User: The target is an ANTAR domain-containing protein from Sphingomonas.

Target sequence: MTHYTQADLEMADRHIAEGECHIVQQEALITRLRMHALSTEEAEKLLALFNSTQTGHRAHRVAIAAALEADALSADSDEVAPRFRDDRAP

Starting nanobody binder, numbered sequentially along the chain: EVQLVESGGGLVQTGDSLRLSCAASGSDFSGLAWAWFRQAPGKQRELVARVTFDGTPRYADFAKVRFTISRDTAKQTVYLQMSSLRPEDTAVYYCAVPYNPNMYWGQGTQVTVSS

The two are predicted to dock like this:
């Protein structure tokens, strides 16, 4: 069961912002390595990881936002919405 | 040592255009990337656009059509041309230069877009 709050949304936004900075920094490093005729292979692998992680962060934010919207709609029912614990991440 | 100074912000109307500038001093930035970020009140800072030293720009989805990043290497200046501005573009806009392990940040320039 996953319960999300506004704080979770803010944390997701923070992760996205941090990831953008990491990607910008990594792209700059790759450019500098090329200017000096140095290998970029390892830096490019890490950039690919940063991009993949960023996709995951954005997907997670979408899930959080959707859950918060669903909670707001169910507020009129005044009932607990039981859900199973989900230990598999999407 | 390194200074980034943004300028060009202000109060404008929906649909207006505005050009932001960021001037750098204190070091040679010719081999570095430049970026614009923005931060609206109560929100996290978000990437708007970036450009590498070779002039290749990349944009966040919301900026792809309406904003253009460019640079003048000789003046050590980067620009953000913003068109078709909307109230949701209201934010403090920050210039940034990645310099591993740090990001150098300007102090920001306020852009306010009224209805």
């Amino acid at each position: 069961m996953t319960h999300y709050t506004q704080a979770d949304l803010e944390m997701a936004d923070r992760h996205i912002a941090e990831g953008e900075c990491h990607i910008v920094q990594q792209e700059a490093l790759i450019t500098r390595l090329r200017m000096h005729a140095l290998s970029t292979e390892e830096a490019e692998k890490l950039l690919a990881l940063f991009n993949s992680t960023q996709t995951g962060h954005r997907a997670h934010r979408v899930a959080i936002a959707a859950a918060l919207e669903a909670d707001a709609l169910s507020a009129d029912s005044d009932e607990v919405a039981p859900r199973f614990r989900d230990d598999r991440a999407p | 040592e390194v200074q980034l100074v943004e300028s060009g912000g202000g109060l404008v109307q929906t649909g207006d255009s505005l050009r932001l500038s960021c001037a750098a001093s204190g070091s040679d930035f010719s081999g570095l990337a430049w970026a614009w970020f923005r931060q609206a009140p109560g929100k996290q800072r978000e990437l708007v656009a970036r450009v590498t030293f070779d002039g290749t720009p990349r944009y966040a989805d919301f900026a792809k059509v309406r904003f253009t990043i460019s640079r003048d290497t000789a003046k050590q200046t980067v620009y953000l041309q913003m068109s078709s501005l909307r109230p949701e573009d209201t934010a403090v806009y920050y210039c940034a230069v990645p310099y591993n392990p740090n990001m150098y940040w300007g102090q920001g320039t306020q852009v306010t877009v009224s209805s």

Model: Every structure and outcome here is a computed prediction, with no binding measurements behind it.

User: The binder's Ala35 in CDR1 grazes the target's Val24, and its Asn102 in CDR3 makes a backbone hydrogen bond with the target's Gln25. Evaluate the effect of Ala35Met with Asn102Tyr on affinity.

Model: Predicted affinity decreases, and the candidate has no reliable placement on the target. Both side chains grow, so crowding is plausible, but neither mutation can be singled out.

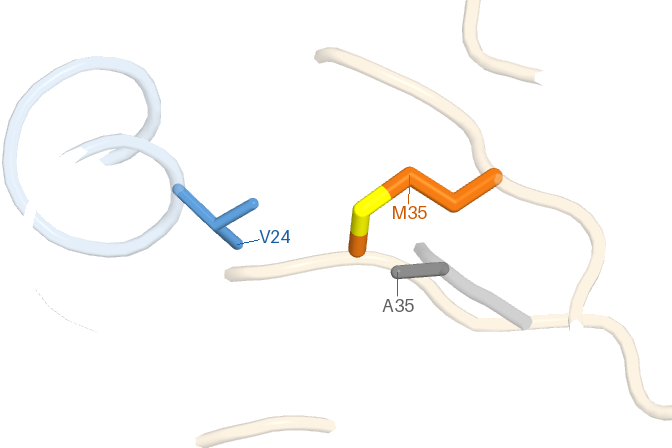
Ala35Met near the target's Val24, with the old side chain gray, the new one orange and target residues blue. Only one of the repeated predictions is pictured each time, with dashes for its possible hydrogen bonds; the description keeps to bonds found in a majority of the models.

User: The binder's Phe53 in CDR2 rests against the target's Thr31 and Met35, and its Pro98 in CDR3 against the target's Val24, Gln25 and Ala28. Is binding impaired by Phe53Lys with Pro98Gly?

Model: Yes, it is predicted to be impaired, and the binding arrangement becomes uncertain. Losing both rings may cost nonpolar contact and loop rigidity, though their shares can't be separated.

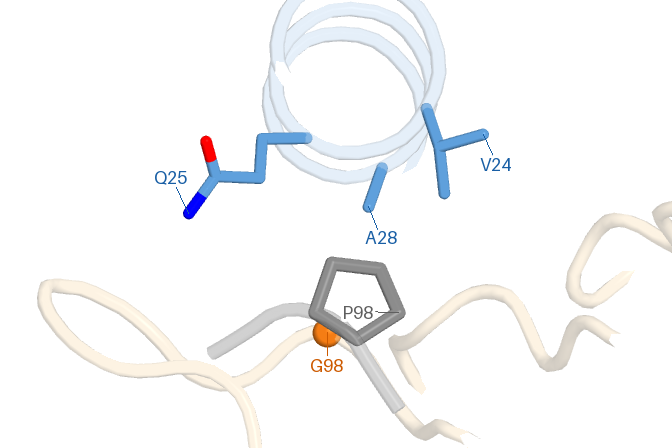
Pro98Gly, overlaid on the earlier design's pose, with the target's Val24, Gln25 and Ala28.

User: The binder's Met103 in CDR3 lies against the target's Val24 and Gln25. Would Met103Ile bind more weakly than the incumbent, or more strongly?

Model: More weakly, the prediction says, with no dependable pose. Isoleucine is also hydrophobic but branches near the backbone, which may fit less well in this design.

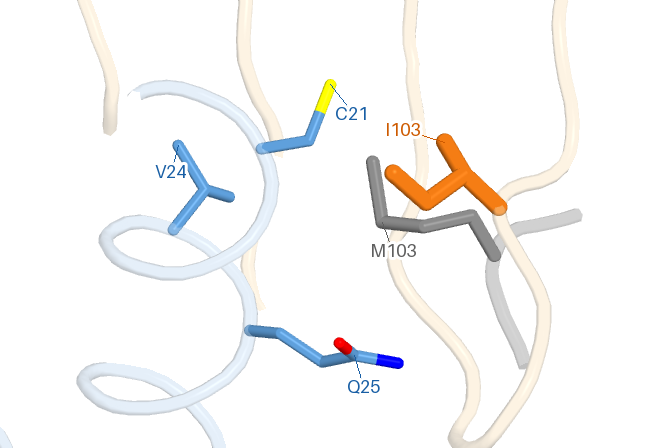
Met103Ile beside the target's Cys21, Val24 and Gln25.

User: The binder's Leu32 in CDR1 only brushes the target's Arg32. Should Leu32Trp bind worse than the incumbent?

Model: No, it is expected to bind about the same. Tryptophan settles against the target's arginine, a common partner for aromatic rings, but the added contact brings no evident gain. The starting design remains the incumbent.

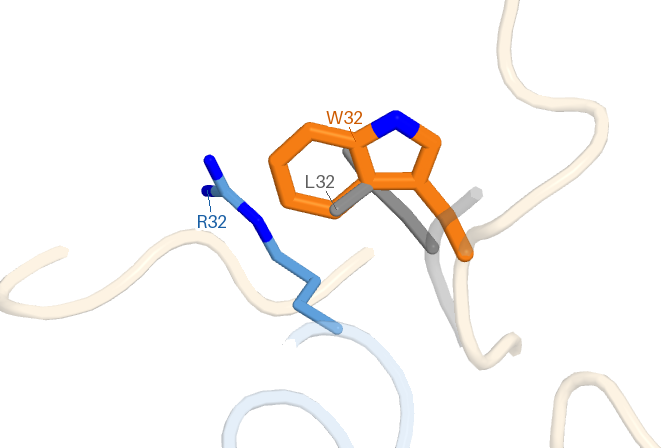
Leu32Trp beside the target's Arg32.

User: Is Leu32Val with Phe53Trp likely to hurt the interaction? The binder's leucine skims the target's Arg32, and its phenylalanine meets the target's Thr31 and Met35.

Model: Yes, the pair is predicted to hurt it, leaving the pose unresolved. The larger ring may not fit, or the shorter valine may support CDR1 less well.

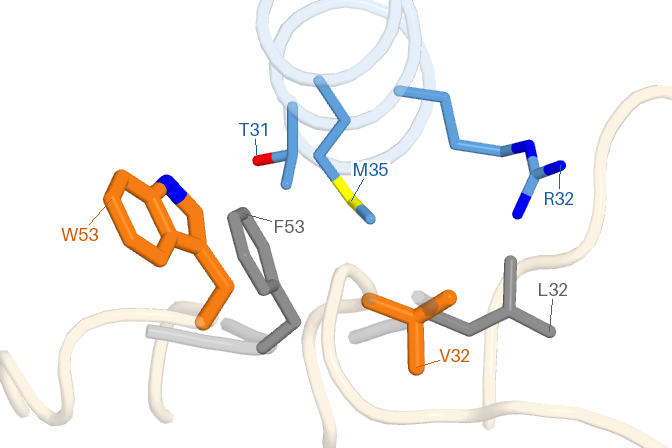
Phe53Trp and Leu32Val with the target's Thr31, Arg32 and Met35.

User: Evaluate the effect on affinity of Phe53Thr alone, at the binder's contact with the target's Thr31 and Met35.

Model: Computed affinity decreases, and no clear binding mode emerges. Small, polar threonine probably can't cover the surface that the phenyl ring does.

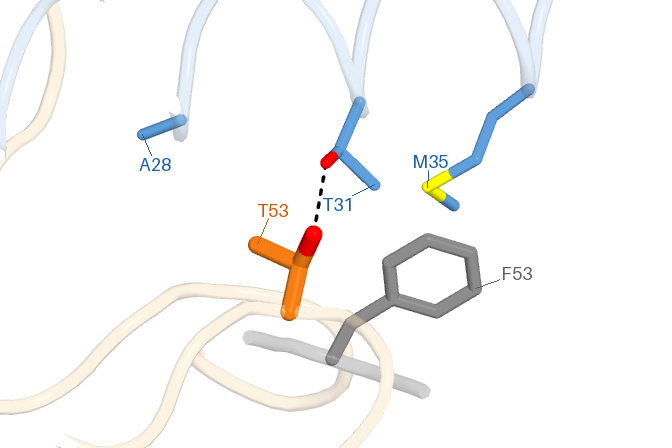
Phe53Thr with the target's Ala28, Thr31 and Met35.

User: The binder's Thr52 in CDR2 makes marginal contact with the target's Thr31. Is binding impaired by Thr52Gly?

Model: No, predicted binding is preserved. Glycine makes no lasting contact with the target, which suggests the threonine contributes little. With nothing gained, the incumbent stays.

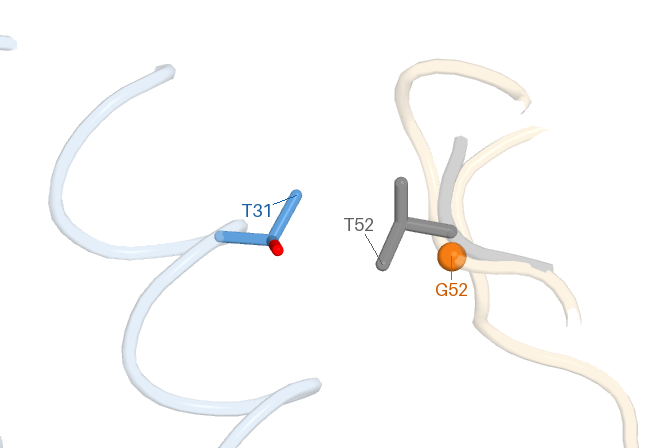
Thr52Gly near the target's Thr31.

User: Would Asn102His, at the binder's backbone hydrogen bond with the target's Gln25, bind more weakly than the incumbent or more strongly?

Model: Probably neither, as the predictions are roughly equal. Histidine only grazes that glutamine, so the hydrogen bond seems dispensable. The mutation isn't kept.

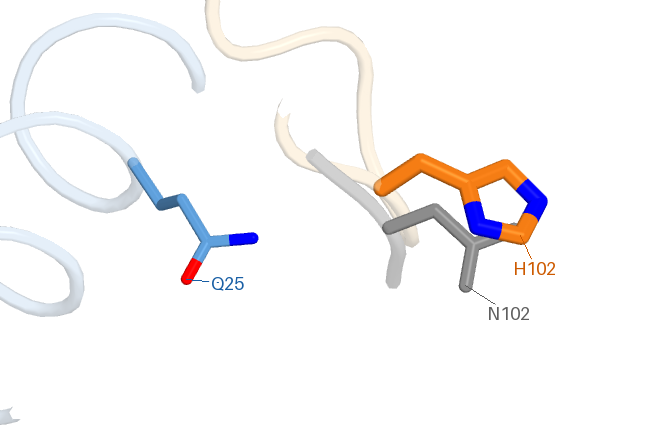
Asn102His near the target's Gln25.

User: The binder's Ala33 in CDR1 just reaches the target's Ala28. Should Ala33Val bind worse than the incumbent?

Model: No, it is predicted to bind far better. Valine nestles against the target's Glu27 and Ala28. Its extra methyl groups probably fill a gap over the small alanine and along the nonpolar stem of the glutamate. This candidate becomes the incumbent.

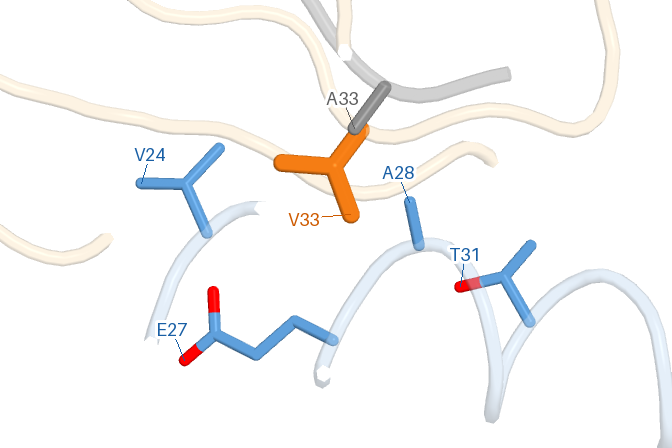
Ala33Val with the target's Val24, Glu27, Ala28 and Thr31.

User: The binder's Val33 now sits against the target's Glu27 and Ala28, while its Pro101 in CDR3 brushes the target's Gln25. Is Val33Asp with Pro101Asn likely to hurt the interaction?

Model: Yes, the prediction is that it hurts. Aspartate only skims the target's Glu27, Ala28 and Thr31, and asparagine stays marginal at its Gln25. The binder's framework Leu47 also loses a backbone hydrogen bond with the target's Glu20. Placing a negative charge beside a glutamate is a plausible cause, but the loss of proline may contribute.

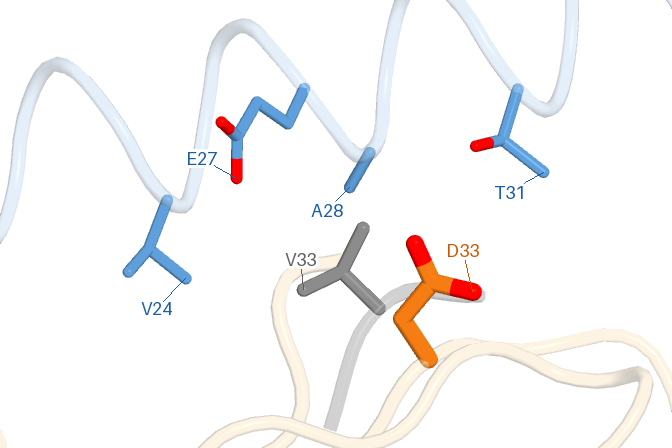
Val33Asp with the target's Val24, Glu27, Ala28 and Thr31.

User: The binder's Arg50 in CDR2 forms a salt bridge with the target's Glu27. Evaluate the effect of Arg50His on affinity.

Model: Predicted affinity decreases sharply, and the candidate can't be placed with any certainty. Histidine is shorter and mostly uncharged at neutral pH, so it probably can't sustain the salt bridge.

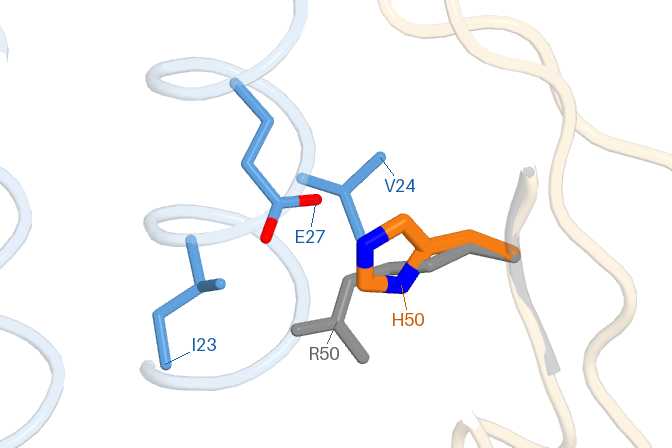
Arg50His, overlaid on the earlier design's pose, with the target's Ile23, Val24 and Glu27.

User: In the incumbent, the binder's Met103 lies against the target's Cys21 and Gln25. Is binding impaired by Met103Gly?

Model: Yes, severely in the prediction, which finds no settled pose. Removing the side chain likely leaves a hollow at the interface and loosens CDR3.

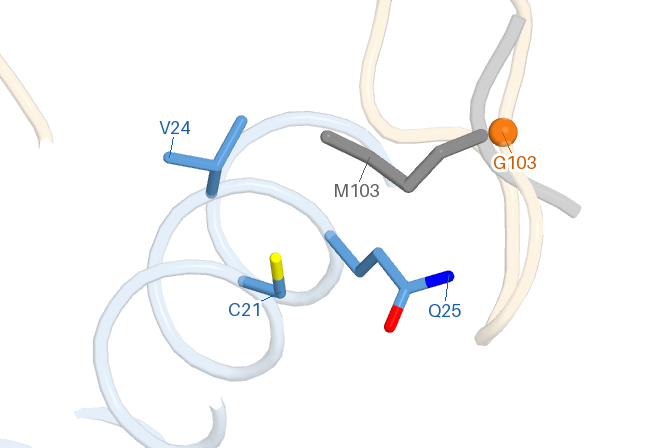
Met103Gly, overlaid on the earlier design's pose, with the target's Cys21, Val24 and Gln25.

User: The binder's Pro98 fits against the target's Val24, Gln25 and Ala28. Would Pro98His bind more weakly than the incumbent, or more strongly?

Model: It is expected to bind much more weakly, and its position on the target is unclear. Histidine is larger and more polar, and may be a poor match for a close approach to the helix.

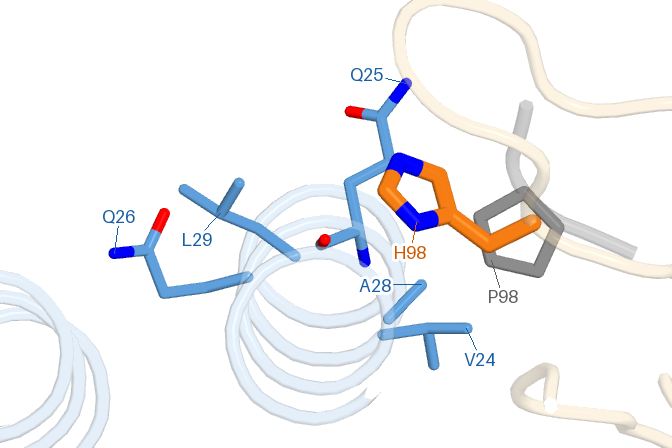
Pro98His, overlaid on the earlier design's pose, with the target's Val24, Gln25, Gln26, Ala28 and Leu29.

User: Should Pro98Tyr, replacing that same binder proline against the target's Val24, Gln25 and Ala28, bind worse than the incumbent?

Model: Yes, far worse by prediction, again without a trustworthy pose. Tyrosine offers more surface for contact, but there may be no room for it.

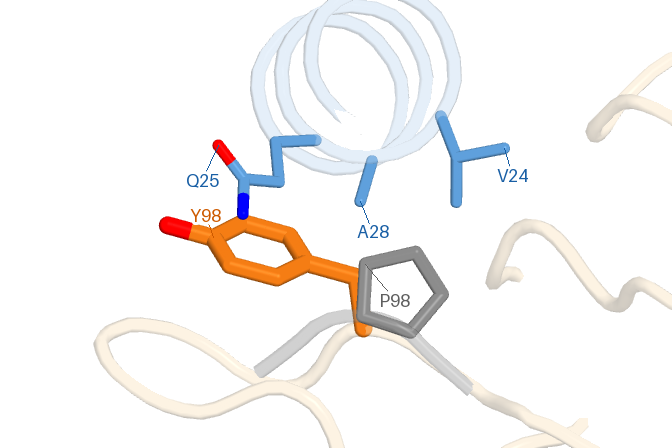
Pro98Tyr with the target's Val24, Gln25 and Ala28.

User: Is Pro98Leu, which puts an aliphatic binder side chain at that same contact, likely to hurt the interaction?

Model: Yes, the modelled loss is large, and no convincing complex results. Hydrophobicity alone seems insufficient. Every replacement tried gives up proline's compact ring and its restraint on the backbone, and either could matter.

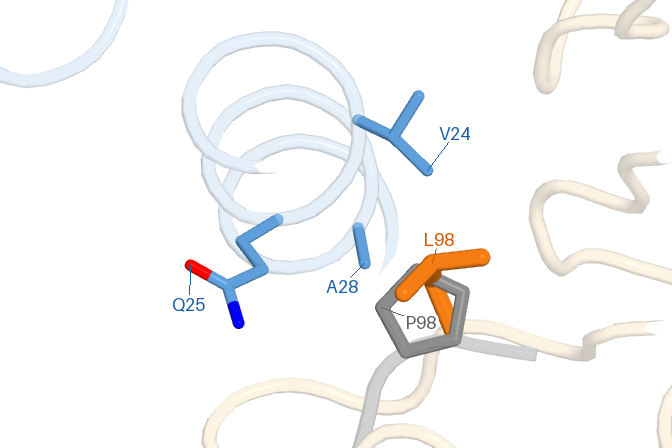
Pro98Leu with the target's Val24, Gln25 and Ala28.

User: In the incumbent, the binder's Leu32 leans on the target's Arg32, and its Met103 on the target's Cys21 and Gln25. Evaluate the effect of Leu32Trp with Met103Ile on affinity.

Model: Predicted affinity increases, and this candidate becomes the incumbent, keeping Val33. Isoleucine retains the contacts with the target's Cys21 and Gln25, tryptophan has no persistent target contact, and the binder's framework Trp105 loses its contact with the target's Cys21. These changes don't explain the gain.

In the starting design, Leu32Trp alone is neutral and Met103Ile alone is unfavorable. Their effects seem to depend on each other or on Val33, so neither gets the credit.

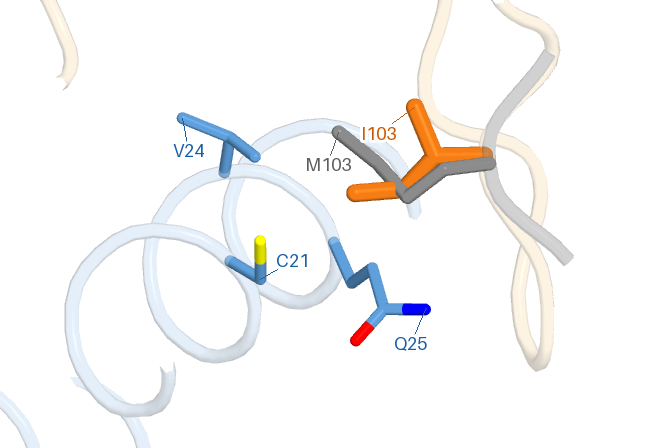
Met103Ile with the target's Cys21, Val24 and Gln25.

User: The binder's Tyr99 in CDR3 rests against the target's Arg32. Is binding impaired by Tyr99Asp?

Model: Not at all, it is predicted to be enhanced. Aspartate forms a salt bridge with that arginine, and the charge pairing probably suits it better than an aromatic ring does.

Other contacts shift too. The binder's Asn100 now meets the target's Gln25 and Leu29, and its Arg50 lies closely along the target's Glu27, while its Pro98 loses contact with the target's Gln25. The mutation joins the incumbent.

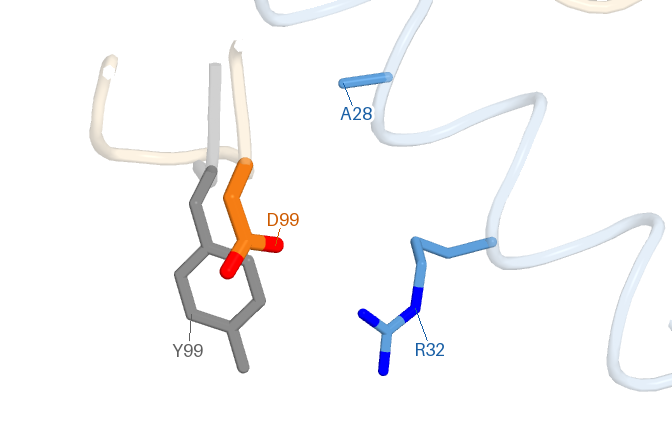
Tyr99Asp with the target's Ala28 and Arg32.

User: The binder's Arg50 both lies along the target's Glu27 and forms a salt bridge with it. Would Arg50Lys bind more weakly than the incumbent, or more strongly?

Model: Probably neither, with predicted binding about level. Lysine keeps both interactions, suggesting that a long, positive side chain is what counts. In the binder's framework, Phe37 gains contact with the target's Glu20, while Leu47 loses its backbone hydrogen bond to that residue and its contact with the target's Val24. The incumbent keeps arginine.

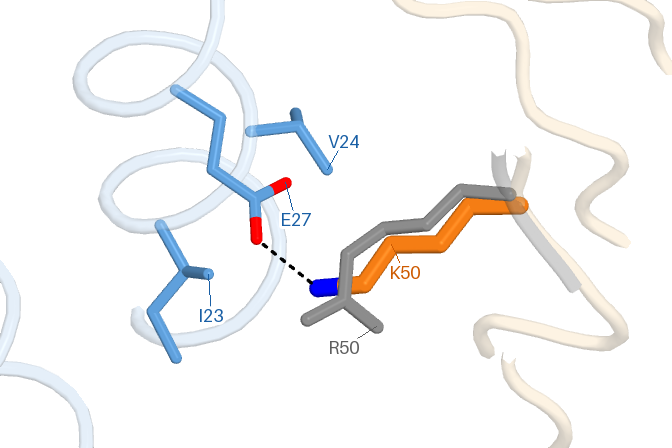
Arg50Lys with the target's Ile23, Val24 and Glu27.

User: Should Arg50Tyr, at the binder's same salt bridge with the target's Glu27, bind worse than the incumbent?

Model: Yes, it is computed to bind far worse, with no well-defined pose. Like histidine, tyrosine offers a ring without a dependable positive charge, which supports the inference that the salt bridge matters.

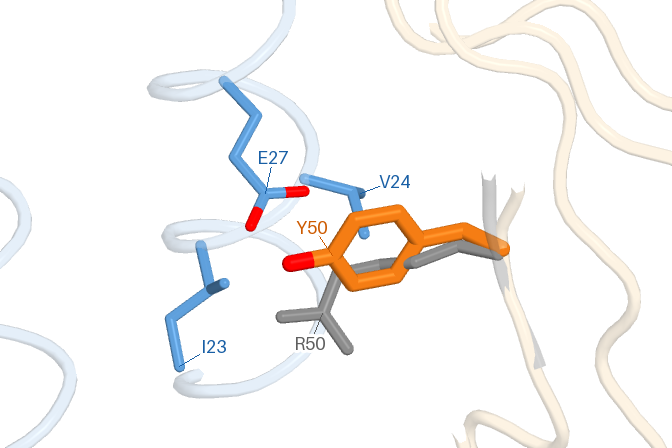
Arg50Tyr, overlaid on the earlier design's pose, with the target's Ile23, Val24 and Glu27.

User: Which design is best overall?

Model: The one carrying Leu32Trp, Ala33Val, Tyr99Asp and Met103Ile. It is predicted to bind far better than the starting design, with a confidently modelled interface.

Final binder sequence: EVQLVESGGGLVQTGDSLRLSCAASGSDFSGWVWAWFRQAPGKQRELVARVTFDGTPRYADFAKVRFTISRDTAKQTVYLQMSSLRPEDTAVYYCAVPDNPNIYWGQGTQVTVSS

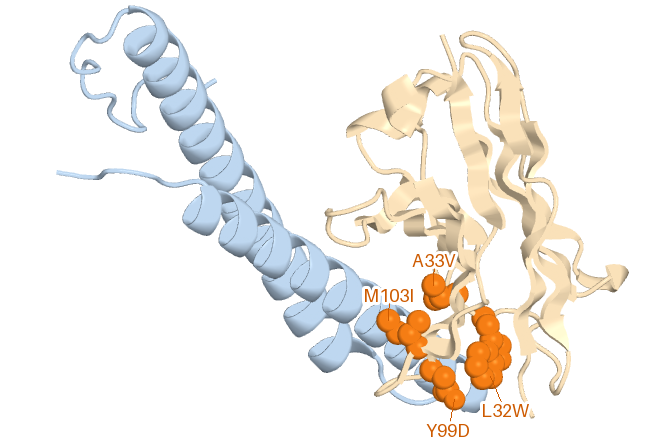
The whole final complex, with the target pale blue, the binder pale orange and side chains that differ from the start as orange spheres.

User: What does this target want from a binder?

Model: The predictions favor close nonpolar contact along the target's helical surface, supported by complementary charges. The target's Glu27 wants arginine or lysine at binder position 50, and its Arg32 favors aspartate over tyrosine at binder position 99.

The clearest gain comes from valine at binder position 33, against the target's Glu27 and Ala28. The predictions also favor the binder's Pro98 over the target's Val24 and Ala28, and its Phe53 by the target's Thr31 and Arg34. Binder position 103 needs a hydrophobic side chain against the target's Cys21 and Gln25, with isoleucine favored only in the company of Trp32 and Val33.

The binder's Asn100 and Pro101 add contacts around the target's Gln25, and its framework Gln44 and Leu47 cover the target from Asp13 to Val24, though their individual worth is untested. Binder positions 52 and 102 tolerate glycine and histidine respectively, without benefit.

In the binder, the predictions argue against rings at position 50, replacing Pro98, threonine at 53, glycine at 103 and, less certainly, a negative charge at 33.